Client: The target is a DNA-binding transcriptional regulator from Pseudomonadota: MKIRPINPRKRESDADFRALARALAALGEPQQVAAFLRDLCTPAELEAMCDRWKVVPLIESGEPYRAIHEKTGVSVTTIGRVARTLSEGAGGYSAALEAVAATTA

The starting nanobody, numbered sequentially along its chain, is: QVQLVESGGGLVQPGGSLRLSCVDSRSDLAGYLLNWYRQAPGKERELVAALLPSGKAKYADSVKGRFTISRDNAKNTVYLQMRDLKPEDTAVYYCNLLNLMIFERAPWGQGTQVTVSS

Consultant: Every structure and every change in binding discussed here is a computational prediction, not a measurement.

Client: What does L52Y do in the binder's CDR2?

Consultant: Predicted binding is far weaker. The leucine rests against target E98 and A101, and with tyrosine the nanobody cannot be placed reliably. The aromatic ring may be too bulky to sit against this helix. The starting design remains the running best.

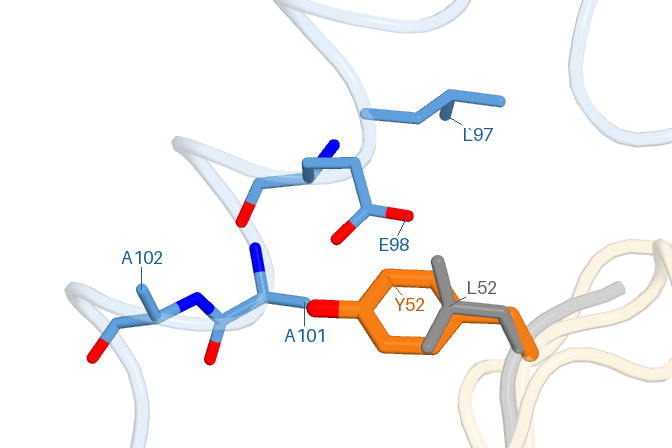
L52Y is laid onto the earlier pose near target E98 and A101, with the old side chain gray, the new one orange and target residues blue. In every panel, a dashed line is a polar contact in that particular model; only those that persist from model to model count as bonds in the text.

Client: And A30Y/G31Y in CDR1?

Consultant: This variant is also predicted to bind much more weakly, and is dropped. Binder A30 touches target E63, while the backbone of binder G31 hydrogen-bonds to target S61. No dependable complex emerges with the tyrosines. They could crowd a loop that lies close to the target, though neither can be blamed separately.

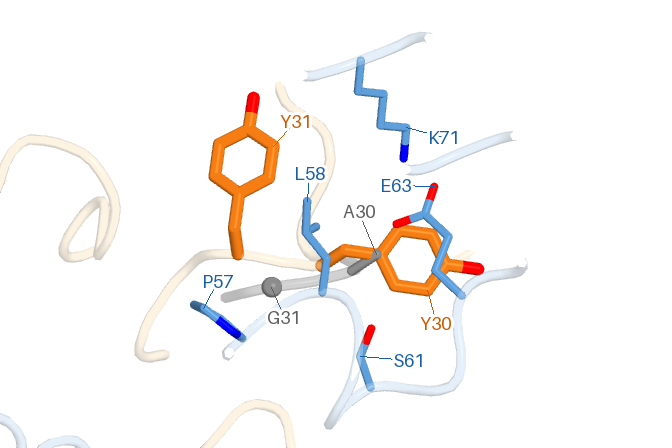
A30Y/G31Y is shown with target P57, S61 and E63.

Client: How does A30H/M101I, in CDR1 and CDR3, compare?

Consultant: Predicted binding is stronger, making this the running best. Where alanine only met target E63, histidine lies against target S61 and E63, hydrogen-bonding to both backbones and to the serine side chain. Binder residue 101 trades target L58 for W53 and P57, keeping K54.

Elsewhere, binder P53 reaches target L97, and binder R71 and N73 engage target S61, while some contacts go, including the salt bridge from binder K58 to target E98. A polar ring plausibly suits the exposed helix end, and a branched hydrocarbon the tryptophan and proline rings, but the credit belongs to the pair.

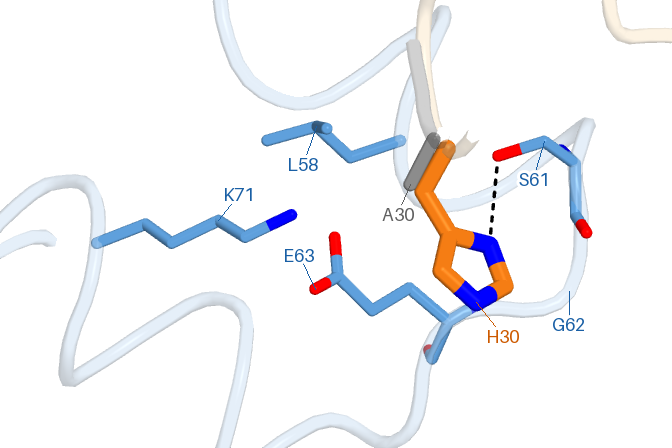
A30H is shown beside target S61, G62 and E63.

Client: What about G31L/P53W, in CDR1 and CDR2?

Consultant: Modelled binding becomes far weaker, so neither is kept. In the running best, binder G31 bonds to target S61, and binder P53 nestles among target P57, E60, S61 and L97. The variant has no trustworthy pose, perhaps because these snug sites cannot take large side chains.

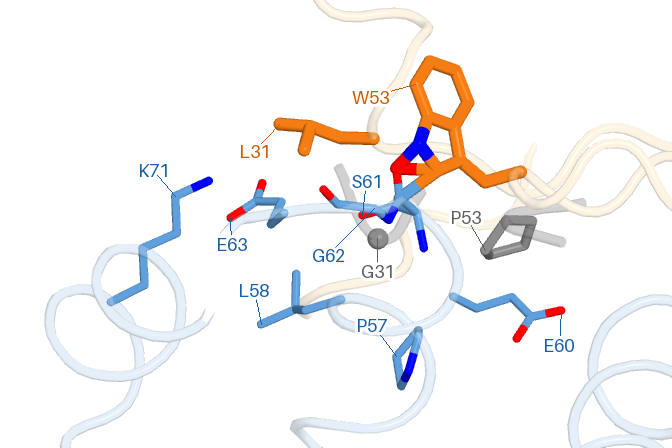
G31L/P53W appears with target P57, E60 and S61.

Client: Suppose the substitutions are P53A/R105F, in CDR2 and CDR3?

Consultant: Much weaker binding is predicted, and the running best stands. Binder R105 only grazes target T104 beforehand, whereas binder P53 is well seated by target P57 and its neighbors. Alanine gives up the proline's rigid ring and phenylalanine removes a charge, but without a reliable complex the cause stays open.

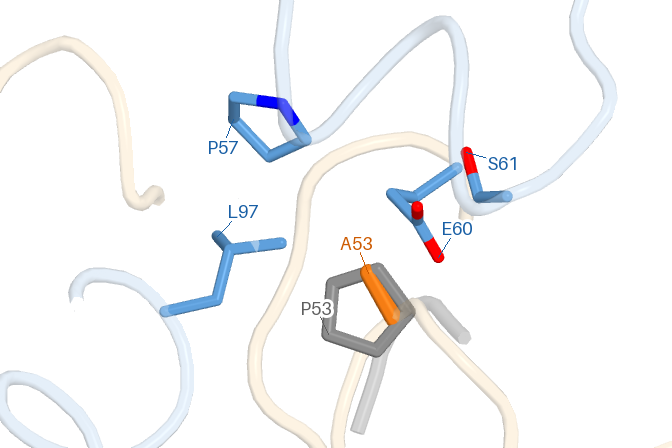
P53A is shown among target P57, E60, S61 and L97.

Client: What happens with L33S/K56H, in CDR1 and CDR2?

Consultant: It is predicted to bind more weakly and is set aside. Binder L33 leans on target A101, which serine hardly reaches. Binder K56 forms a salt bridge with target E98, which the shorter, mostly neutral histidine merely brushes. Either loss could matter, and the return of the bridge from binder K58 to target E98 apparently does not compensate.

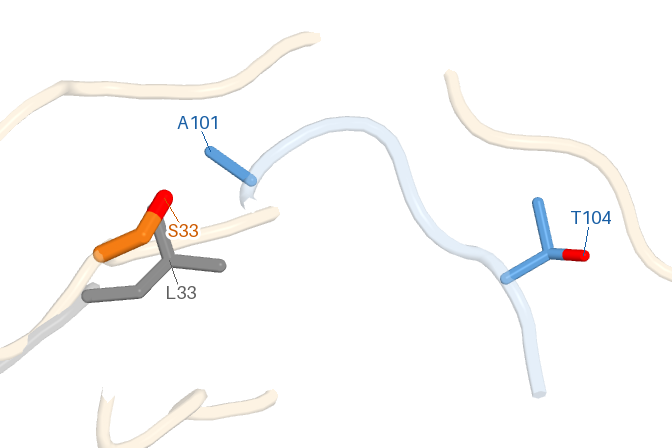
L33S is shown next to target A101 and T104.

Client: And I101V/F103L, both in CDR3?

Consultant: Predicted binding is essentially unchanged, so the running best keeps I101 and F103. Valine meets target L58 instead of W53, K54 and P57. Leucine just skims target V100, where phenylalanine covered V100 and T104. Binder L100 also shifts from target A101 to P57. The contacts do not explain why this thinner packing costs nothing apparent.

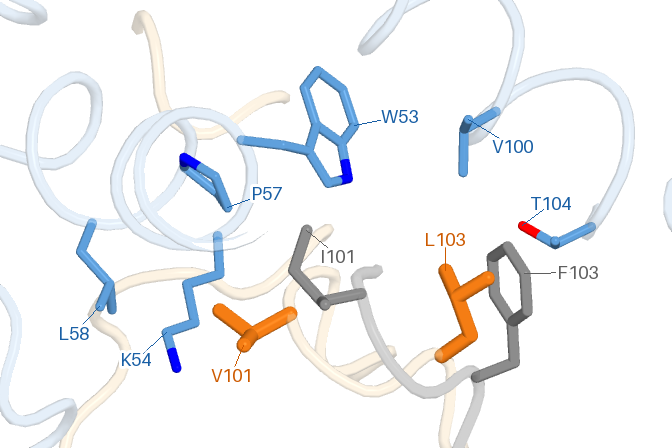
I101V/F103L appears with target W53, K54, P57, L58, V100 and T104.

Client: What does L52W do in CDR2?

Consultant: It makes computed binding far weaker and is discarded. The leucine's fit against target E98 and A101 gives way to no credible placement at all. Tyrosine and tryptophan each have this effect alone, which suggests the site lacks room for a large aromatic ring.

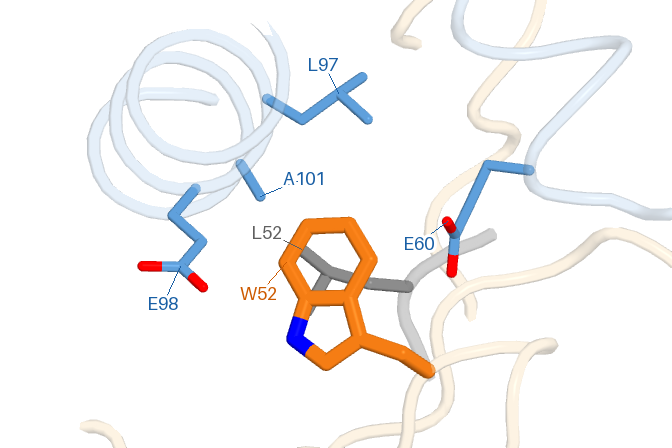
L52W is shown near target L97, E98 and A101.

Client: How about F103M by itself, in CDR3?

Consultant: Binding is predicted to be stronger, and this becomes the running best. Methionine keeps the phenylalanine's contact with target V100 but gives up T104. The gain belongs to this one substitution. A flexible hydrophobic chain may settle against the valine more comfortably than a rigid ring, although no new contact accounts for it.

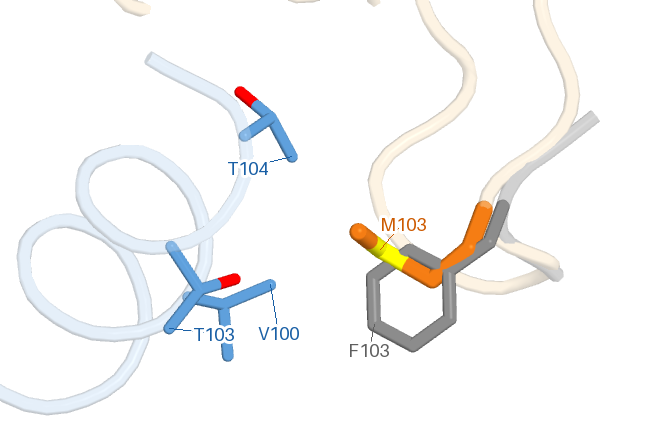
F103M is shown with target V100, T103 and T104.

Client: What comes of G31I/I101E, in CDR1 and CDR3?

Consultant: Far weaker predicted binding, so both are left behind. Binder G31 had its backbone bond to target S61, and binder I101 lay against target W53, K54 and P57; the variant cannot be positioned with confidence. Isoleucine may crowd CDR1, and glutamate may be costly to bury in a largely nonpolar patch, despite the nearby lysine.

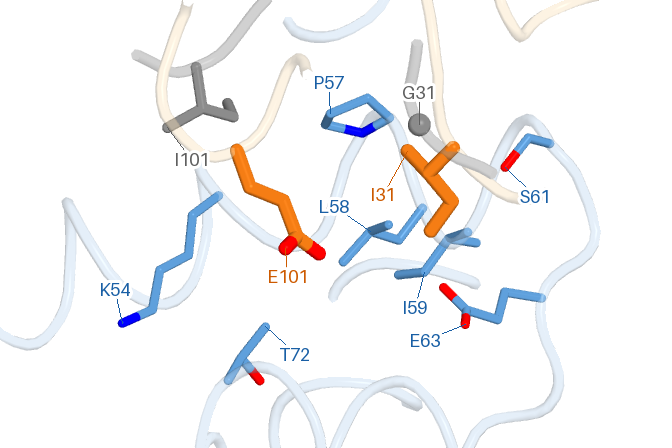
G31I/I101E is laid onto the earlier pose near target K54, P57, L58 and S61.

Client: And S54W in CDR2?

Consultant: Predicted binding is much weaker, and serine stays. It scarcely meets target E60, whereas tryptophan presses on target E60, L97 and E98. However, binder L52 loses target E98, and binder P53 moves from target P57 and L97 to E60. The ring seems to make its contacts by displacing its neighbors, so more contact at one position can mean a poorer interface overall.

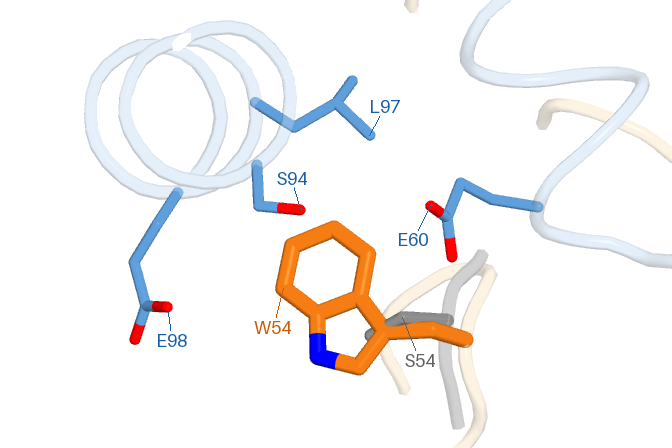
S54W is shown with target E60, L97 and E98.

Client: How does G31V/L98F, in CDR1 and CDR3, fare?

Consultant: The prediction is far weaker binding, leaving the running best as it is. Binder G31 bonds to target S61 and binder L98 rests on target T104 beforehand, but no reliable arrangement follows. Every variant replacing G31 behaves this way, which suggests a need for glycine's small size or backbone freedom, although each carries a second substitution.

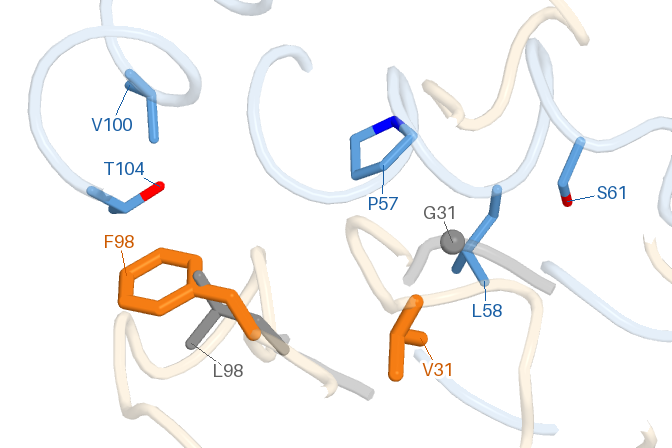
G31V/L98F appears with target S61, V100 and T104.

Client: What about L98V/A106S in CDR3?

Consultant: This pair strengthens predicted binding and is carried forward. The shorter valine only brushes target T104, on which leucine rested, and binder residue 106 has no lasting target contact as either alanine or serine. Binder L100 gains target V100, while binder P53 lets go of target S61. The effect may be indirect, through the way CDR3 settles, and neither substitution can claim it alone.

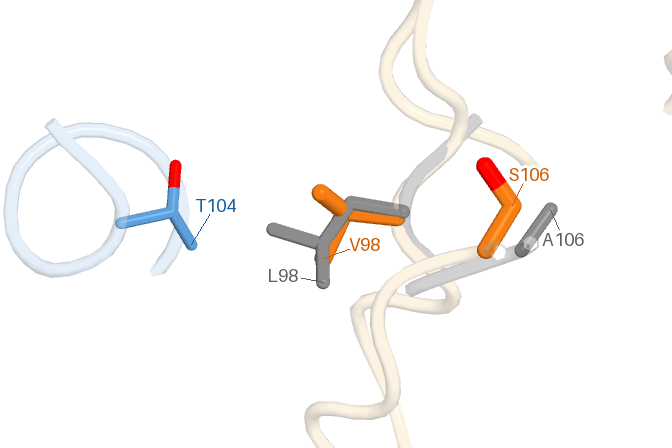
L98V/A106S is shown with target T104.

Client: What is the effect of L52I/S54T in CDR2?

Consultant: Modelled binding is weaker, so the pair is not adopted. Isoleucine keeps the leucine's contact with target E98 and adds A101, and threonine sits more fully on target E60 than serine does. Yet binder L100 loses target L97, V100 and A101. Branching close to the CDR2 backbone may shift the nanobody at the expense of CDR3's hydrophobic packing.

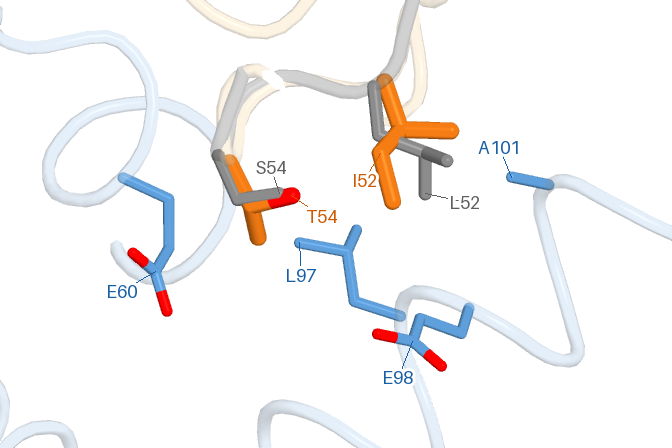
L52I/S54T appears with target E60, L97, E98 and A101.

Client: And H30A/I101M, restoring the starting residues there in CDR1 and CDR3?

Consultant: Binding is expected to be far weaker, so H30 and I101 stay. Alanine keeps target E63 but loses the histidine's contact with target S61. Methionine lies against target L58 and T72 instead of W53, K54 and P57. Binder L100 again leaves target L97, V100 and A101, this time for P57. That supports the value of the histidine and isoleucine together, without separating them.

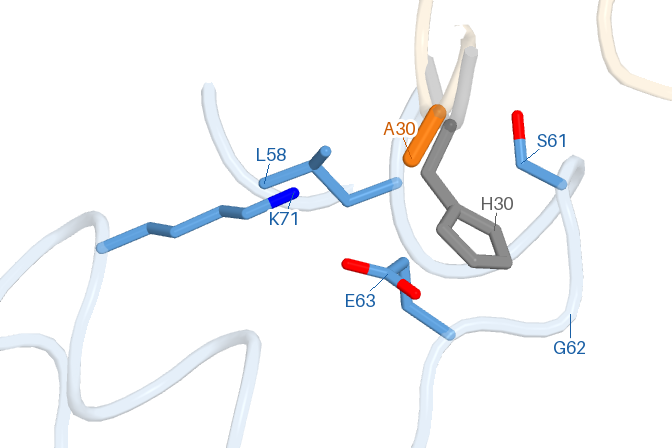
H30A is shown beside target S61, G62 and E63.

Client: What follows from P53R/R105H, in CDR2 and CDR3?

Consultant: Computed binding is much weaker, and neither substitution is retained. In the running best, binder P53 sits against target P57 and L97, and binder R105 hydrogen-bonds to the backbone of target T104. The variant yields no convincing complex. A long, charged arginine may fit poorly in the proline's nonpolar niche, and histidine may be too short to keep the hydrogen bond.

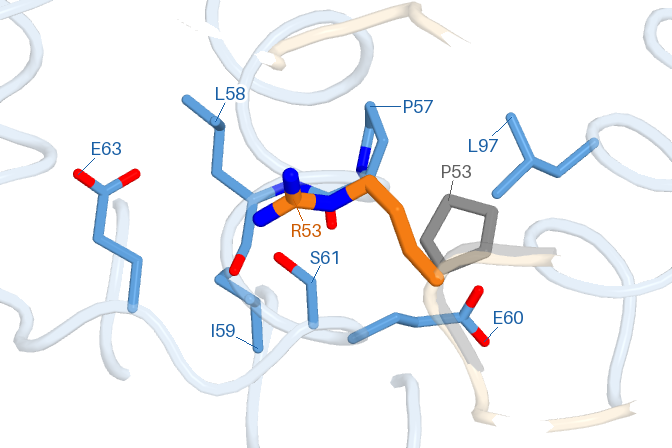
P53R is laid onto the earlier pose near target P57, E60, S61 and L97.

Client: How does H30G/P53T, in CDR1 and CDR2, turn out?

Consultant: Predicted binding is weaker, and the running best holds. Glycine only skims target L58, S61 and E63, where histidine sat firmly against the latter two. Threonine keeps the proline's contact with target P57, adds E60 and S61, and hydrogen-bonds to E60, but loses target L97. The backbone of binder S54 also bonds to target E60. These polar gains seemingly do not repay the loss of the two rings.

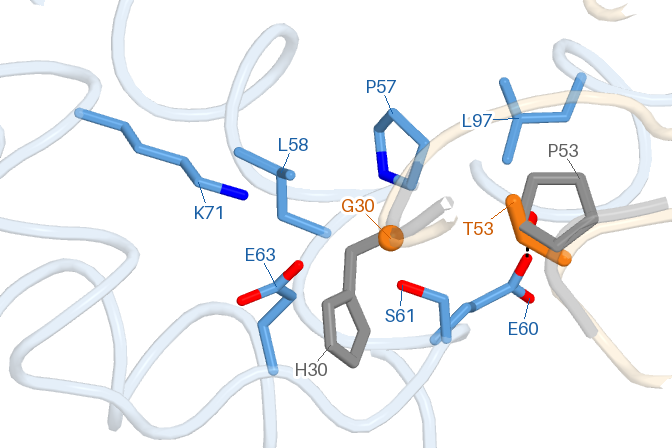
H30G/P53T appears with target P57, E60, S61, E63 and L97.

Client: Which design is best overall?

Consultant: The one carrying A30H/L98V/M101I/F103M/A106S, which has a confidently modelled interface and far stronger predicted binding than the start. Its sequence is: QVQLVESGGGLVQPGGSLRLSCVDSRSDLHGYLLNWYRQAPGKERELVAALLPSGKAKYADSVKGRFTISRDNAKNTVYLQMRDLKPEDTAVYYCNLVNLIIMERSPWGQGTQVTVSS

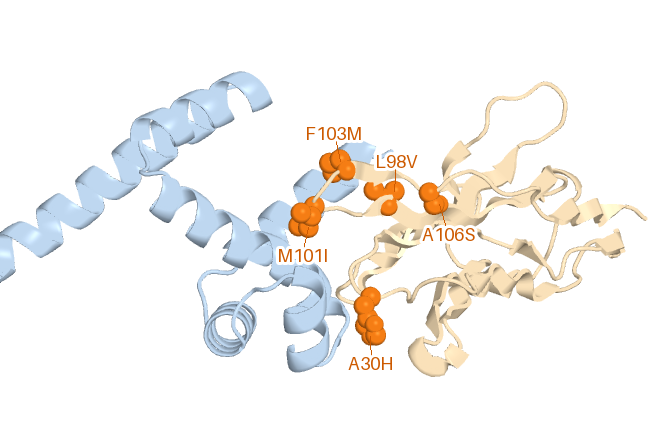
The whole final complex is shown with the target pale blue, the binder pale orange and the side chains that differ from the start as orange spheres.

Client: So what does this target want from a binder?

Consultant: The predictions favor medium-sized hydrophobic side chains against its helices. In CDR3, binder L100 covers target L97, V100 and A101, binder I101 meets target W53, K54 and P57, and a flexible binder M103 rests on target V100. Binder L33 adds packing against target A101 and T104, binder L52 against target E98, and the compact binder P53 against target P57 and L97.

Around that core they favor polar partners: binder H30 beside target S61 and E63, the backbone of binder G31 bonded to target S61, and binder R105 bonded to the backbone of target T104. Salt bridges join binder K56 to target E98 and binder D28 to target K71, though no variant tests the latter.

They most clearly disfavor large aromatic rings at binder positions 52 and 54. Replacing binder G31 or P53 also looks risky, as does a negative charge at binder 101, although that evidence comes from paired substitutions. Extra contacts in CDR2 are not favored when they come at the cost of the existing hydrophobic packing.